Scientist: An aspartate sits on a helix of our target, 5-carboxymethyl-2-hydroxymuconate Delta-isomerase from Chromobacterium, where both chains of an antibody Fv reach it.

The target sequence is: MPHCVIECSAEIAGHPDIDRLLHAVHEATDASGLFQGADIKVRLQSYDDFLVGGRDQDFVHITCHILAGRSDDQKGQLAERLVGAVCERLPGVQSISCEVRDMAPAAYRRRDKPQARG

The starting Fv is: VH: QVQLVQSGAEVKKPGASVKVSCKGSGYTLTDGLIHWVRQAPGQRLEWIGEIYIGIRDTRYNQKFKGRVTLTVDISASTAYMELSSLRSEDTAVYYCARYTVEDNYQYIWGQGTLVTVSS VL: DVVMTQSPLSLPVTPGEPASISCRSSQSLSEDGETDELNWYLQKPGQSPQLLIYGASNRASGVPDRFSGSGSGTDFTLKISRVEAEDVGVYYCMQRHLGQLTFGQGTKVEIK

Here is the predicted structure of the unmutated complex.
């Protein structure tokens, strides 16, 4: 972990620089200092049908799923960095937000690490 | 060929400031983190701080609090480290290192800049 | 604060013989992650650090296969299966903890 899920309007997902957005989200998450860079997972889901304030207006929302144990200040700073990084890339998008959510350690499992060979 | 090219060696007197540059070569320095690290003669490598280029956010080793400033000029593809109130103990080789997703989480190091602080 | 401790600090070797360097971190990174983010560097005289191993066990591009890394949690090892004259220099382990890079003391490998 962490798992950073980007949700956005389809027009944003079709932007030729979308790979730069994915990398920016990854790098902002890494810059928090809370995680190892190789553990960060970023993915994007676009929506064809959406409303923002009752209108067909572009949006980006990030949900960053992390293991529980970080402080509210650490999570708030992580959310701020992620919003900032998206704003720098998409200055024309008015609706940009991020939420950091705790995952329960008891309910989180991953593949075992491969054993190194000597 | 992705490279970081640093400015040349500097000789400074105690109390002065030094500004070391770190220029990206073979690509534009627009994303990622730039770390600054130094190595005094015969000593281990010591982390000074980092700048996240995306929002120009900085983190510093508390040992250098108030004496170091990290900046970036994206149009010149150049990062800068300024260290003020120099002491003889600040004599070291100063390195920049870039860390980014495009480099598979490997650090790309500059060649180093010798800063000598002497009376 | 995290401390990285290398052993030995000085390692005289005979060319063609194996060498082994230990690195111990005062805190584990693996509790929250799937990877052990430990890097090994070689600093040859008068040069910048050169990456040898990343993620505890992955050889960097262009690094000969005589170099291998292993370990997890707090205990890591760099091995050189057959030391060559060009392998002399100071070897450093490094981890990133809370955004800070922390280096071991260095292990000076030299030909005896």

Colleague: That is D30. Target residues have no prefix, while H: and L: mark the binder's heavy and light chains, each numbered sequentially rather than by an antibody scheme. All structures and binding effects here are computed predictions, not laboratory measurements.

Scientist: What happens with H:Y105K and L:S57V together?

Colleague: H:Y105 rests against G37 and A38, and L:S57 against A116. Predicted binding is far weaker, and the variant has no reliable placement. Losing an aromatic ring against a loop of small residues may be costly, but either change could be responsible.

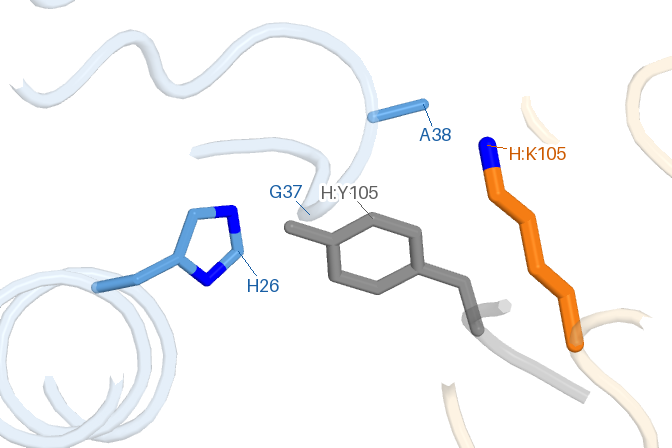
H:Y105K is overlaid on the earlier pose near H26, G37 and A38, with the old side chain gray, the new one orange and target residues blue. In every panel, a dashed line is a polar contact in that particular model; the discussion ignores those that don't recur across predictions.

Scientist: And L:S30L alone?

Colleague: The serine, in CDR-L1, only grazes R110. The predicted effect is negative, and the pose becomes uncertain. So faint a contact doesn't explain that.

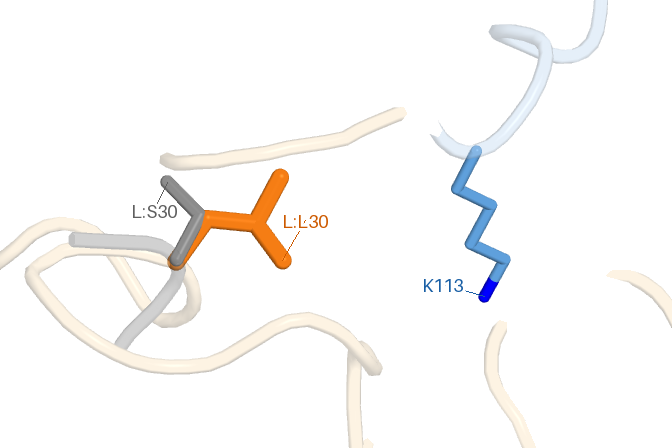
L:S30L is shown with target K113.

Scientist: How about L:T35S with L:Q100K?

Colleague: L:T35 touches A38 and hydrogen-bonds to D39 through backbone and side chain; L:Q100 has no lasting contact. Predicted binding is about the same, so the start remains the running best. Serine leaves A38, keeps the D39 bonds and adds a backbone bond to Q36, while the lysine finds no partner. The threonine's methyl group seems dispensable.

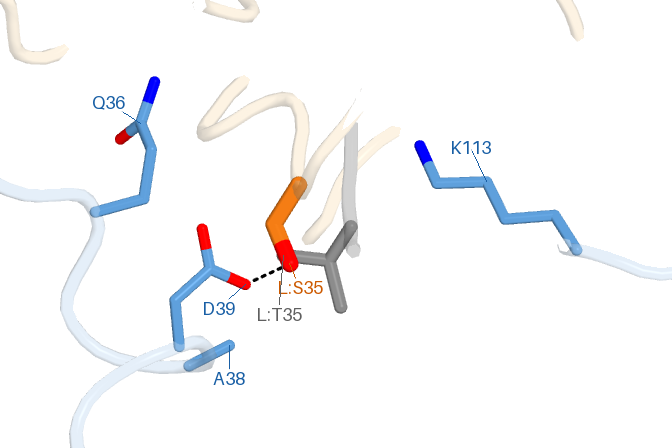
L:T35S is shown among Q36, A38, D39 and K113.

Scientist: What do H:R59L and L:R96M do?

Colleague: H:R59 hydrogen-bonds to the backbone of A31 and S32, close to the like-charged R81. L:R96 forms a salt bridge with D30 and hydrogen bonds with its backbone and with Q36. The modelled interface deteriorates sharply, leaving no dependable pose. Hydrophobic side chains probably cannot replace the arginines' polar contacts, though the two losses can't be separated.

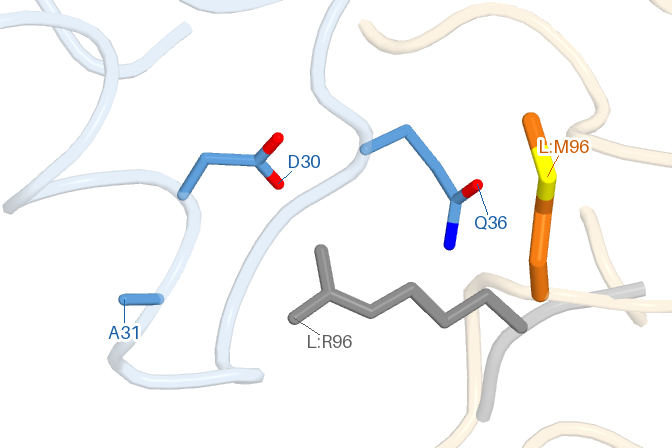
L:R96M is overlaid on the earlier pose beside D30, A31 and Q36.

Scientist: What about H:V101S, in CDR-H3?

Colleague: The valine lies against H23 and H26. This variant is predicted to bind more tightly and becomes the running best. Serine still touches H26 and hydrogen-bonds to E27 through both hydroxyl and backbone. Some bonds elsewhere disappear, but a donor seems to suit this polar stretch of helix.

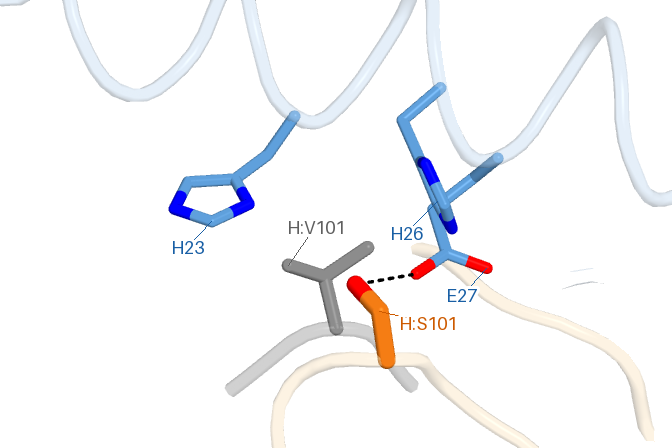
H:V101S is shown with H23, H26 and E27.

Scientist: On that background, what comes of H:Y52L and L:E34I?

Colleague: H:Y52 covers E27, A28 and A31 and bonds to the A28 backbone. L:E34 makes backbone bonds to K113 and the like-charged D39, plus a salt bridge to R110. Predicted binding is essentially unchanged, and neither change is kept. Leucine retains A28 and A31, while isoleucine merely brushes target L34 and R70. New heavy-chain salt bridges to R20 and E88 may offset the losses.

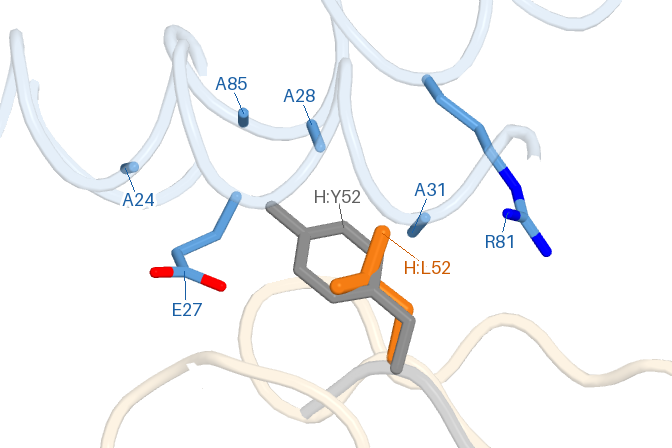
H:Y52L is shown among A24, E27, A28, A31, R81 and A85.

Scientist: And H:S101H combined with L:T35S?

Colleague: H:S101 touches H26 and bonds to E27; L:T35 touches A38 and bonds to D39. The modelled interaction gets stronger, and both changes carry forward. Histidine lies along H23, H26 and E27, hydrogen-bonding to H23 and E27, and L:S35 preserves the D39 bonds. Since L:T35S appeared in a neutral pair earlier, the larger polar ring is the likelier cause, though it isn't isolated.

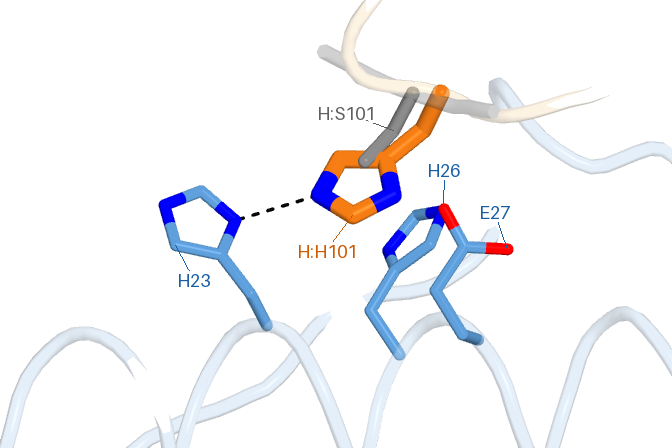
H:S101H is shown beside H23, H26 and E27.

Scientist: What follows from H:R56H and L:L98Y?

Colleague: H:R56 just reaches E88, and L:L98 shares a backbone-to-backbone hydrogen bond with target G33. The variant is predicted to bind more weakly. Histidine makes no persistent contact, and tyrosine keeps the backbone bond. Removing positive charge near E88 might matter, but the contacts don't settle it.

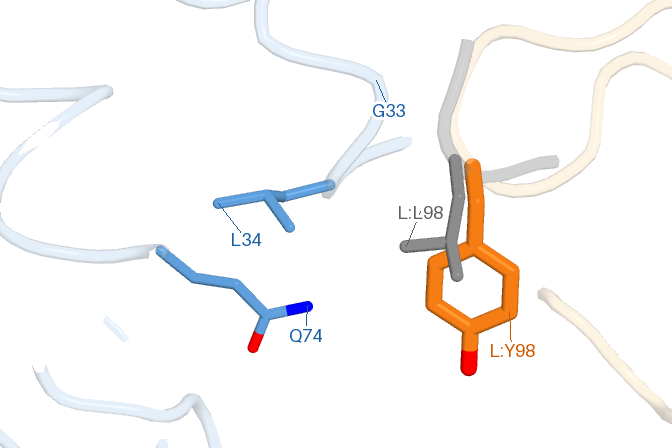
L:L98Y is shown with target G33, L34 and Q74.

Scientist: How do H:D31H and H:Y99R fare?

Colleague: H:D31 forms a salt bridge with R89 but sits against E27, another acid. H:Y99 touches D30 and hydrogen-bonds to it. The predicted effect is positive, making this the running best. H:H31 stays against E27 without the R89 bridge, and H:R99 forms a salt bridge with D30. E27 regains a bond to the H:G32 backbone and loses those to H:T100 and H:H101. Both changes plausibly suit the acidic helix, one removing repulsion and the other adding attraction.

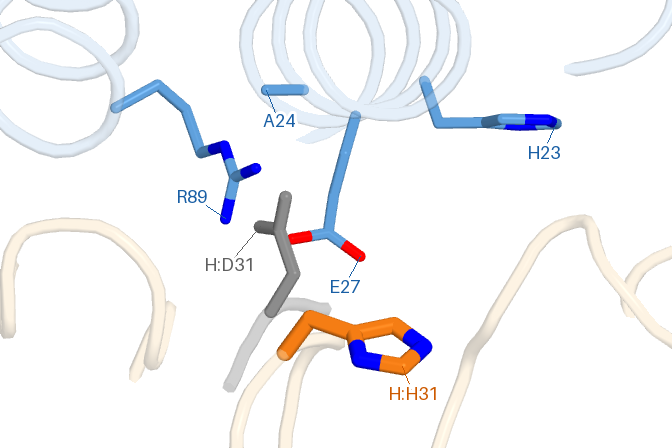
H:D31H is shown among H23, A24, E27 and R89.

Scientist: What does H:H101P do?

Colleague: The histidine now touches H23 and H26 and hydrogen-bonds to H23. Predicted binding is much weaker. Proline holds on to H26 alone. It cannot donate a hydrogen bond and restricts the backbone, so both the loss of H23 and an altered loop may contribute.

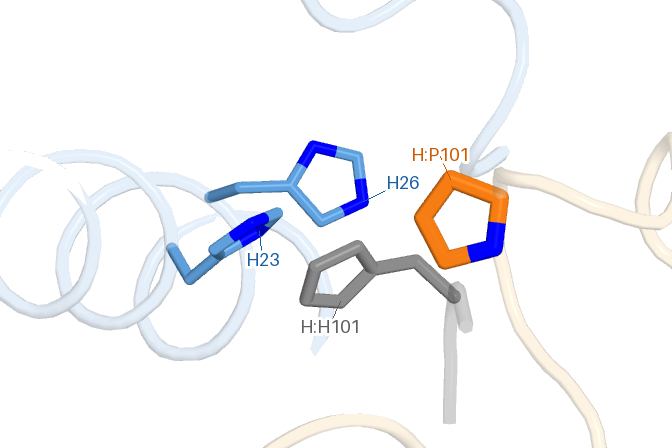
H:H101P is shown next to H23 and H26.

Scientist: And H:H101I with L:L98E?

Colleague: We start from the same histidine contacts with H23 and H26, and L:L98's backbone bond to G33. The modelled interaction gets weaker. Isoleucine touches H23, H26 and E27 and makes a backbone bond to E27, but lacks the hydrogen bond to H23. Glutamate keeps the G33 bond. Bulk alone may not replace a polar ring, although the added negative charge could also be responsible.

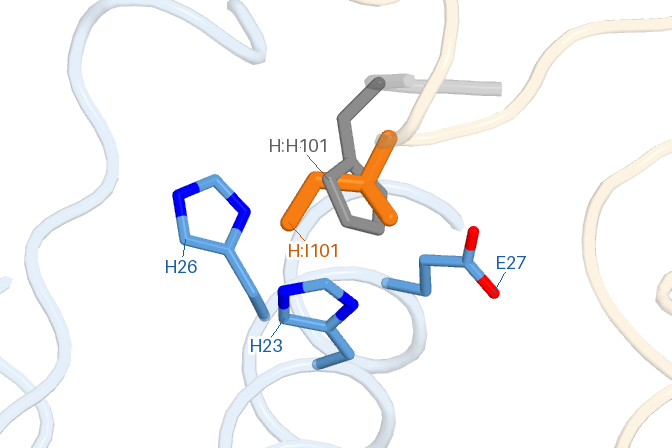
H:H101I is shown with H23, H26 and E27.

Scientist: What about L:S35I?

Colleague: The serine touches Q36 and hydrogen-bonds to D39. The predicted effect is neutral, so serine stays. Isoleucine trades the D39 bonds for contact with A38 and a backbone bond to Q36, while L:D32 gains contact with Y108 and a salt bridge to R110. This loop appears able to compensate by changing partners.

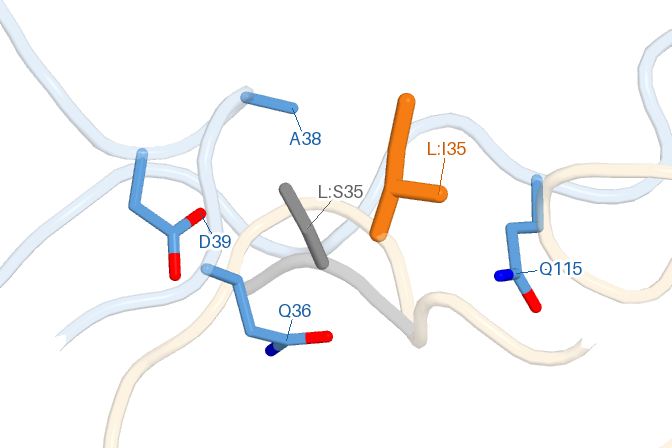
L:S35I is shown among Q36, A38, D39 and Q115.

Scientist: What is the effect of H:G32R and H:R59T?

Colleague: The backbone of H:G32 bonds to E27, and H:R59 still bonds to the backbone of A31 and S32. The variant is predicted to bind far more weakly and has no trustworthy pose. Arginine may not fit where glycine sits, and threonine may be too short to reach the target backbone. Both variants lacking H:R59 fare badly, but each carries another change.

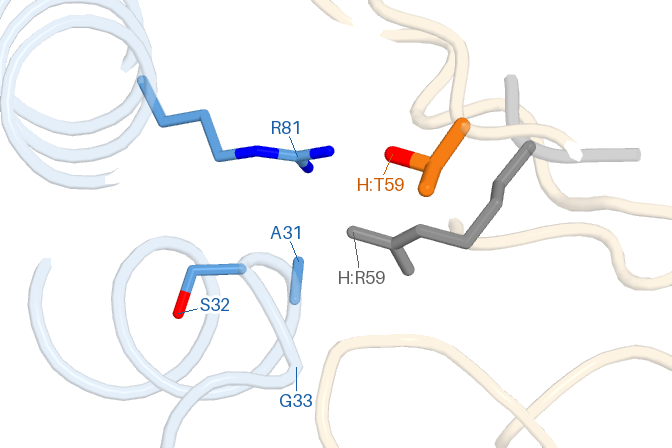
H:R59T is overlaid on the earlier pose near A31, S32, G33 and R81.

Scientist: And H:R99H by itself?

Colleague: The arginine forms a salt bridge with D30. The modelled interface deteriorates greatly. Histidine offers D30 a hydrogen bond, as the original tyrosine does, and L:E37 loses its bonds to Q36 and G37. Histidine is shorter and mostly uncharged at neutral pH, so this lone change suggests that a positive charge reaching D30 matters.

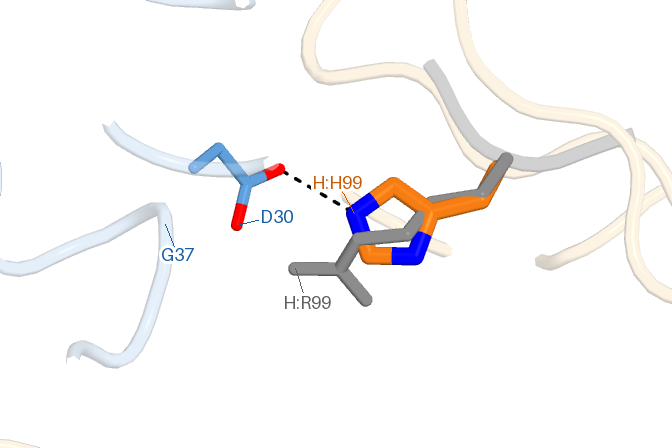
H:R99H is shown beside D30 and G37.

Scientist: How does L:G33K turn out?

Colleague: The glycine bonds to R110 through its backbone. Predicted binding hardly moves, and the running best stands. Lysine preserves that bond and also leans on Q36. A backbone contact can probably tolerate a new side chain where there is room.

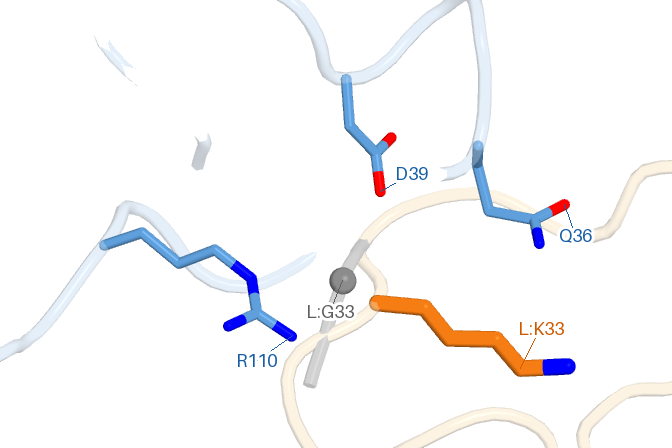
L:G33K is shown with Q36, D39 and R110.

Scientist: What about H:Y52K with L:D36P?

Colleague: H:Y52 covers E27, A28 and A31 and bonds to the A28 backbone, while L:D36 forms a salt bridge with K113. The predicted effect is strongly negative, and the complex can't be placed with confidence. Leucine is tolerated at H:52 in an earlier pair, so the alanines may prefer a nonpolar neighbour to a charged one. Equally, proline removes the acid facing K113 and may distort CDR-L1.

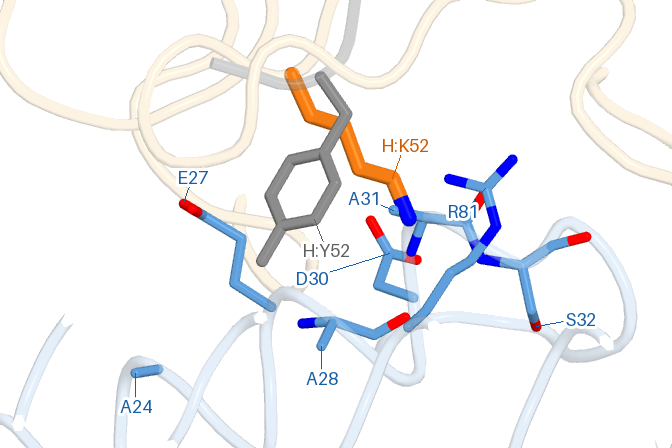
H:Y52K is overlaid on the earlier pose among A24, E27, A28, D30, A31, S32 and R81.

Scientist: Which design is best overall?

Colleague: The one carrying H:D31H, H:Y99R, H:V101H and L:T35S relative to the start. Its predicted binding is far stronger, and its interface is modelled with confidence.

Its sequence is: VH: QVQLVQSGAEVKKPGASVKVSCKGSGYTLTHGLIHWVRQAPGQRLEWIGEIYIGIRDTRYNQKFKGRVTLTVDISASTAYMELSSLRSEDTAVYYCARRTHEDNYQYIWGQGTLVTVSS VL: DVVMTQSPLSLPVTPGEPASISCRSSQSLSEDGESDELNWYLQKPGQSPQLLIYGASNRASGVPDRFSGSGSGTDFTLKISRVEAEDVGVYYCMQRHLGQLTFGQGTKVEIK

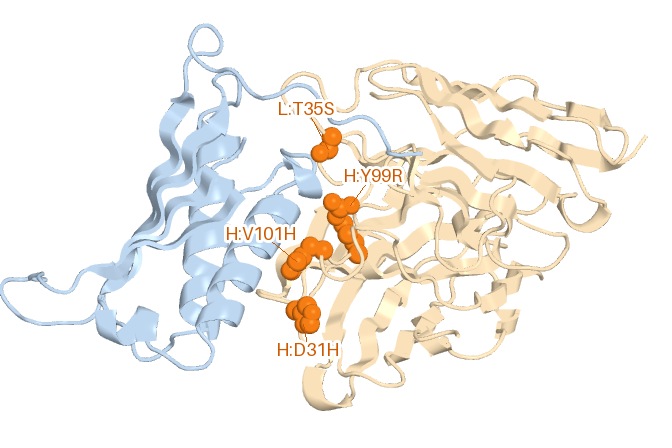
The whole final complex is shown with the target pale blue, the binder pale orange and the side chains that differ from the start as orange spheres.

Scientist: So what does this target want from a binder?

Colleague: The predictions favor positive and polar side chains along its acidic helix. D30 takes arginines from H:99 and L:96, with the clearest evidence for H:99. At H:101 they favor a hydrogen-bonding side chain, particularly histidine against H23 and H26, and at H:31 probably a non-acidic one beside E27. Tyrosine at H:52 covers A28 and A31, and leucine may also serve.

CDR-L1 meets Q36, D39 and R110 largely through its backbone and accepts the substitutions tried at L:33, L:34 and L:35. The predictions argue against proline at H:101, histidine at H:99 and leucine at L:30. Less certainly, because the evidence comes from paired changes, they favor keeping the small H:G32, the aromatic H:Y105, the long donor H:R59 and the acidic L:D36, and avoiding lysine at H:52.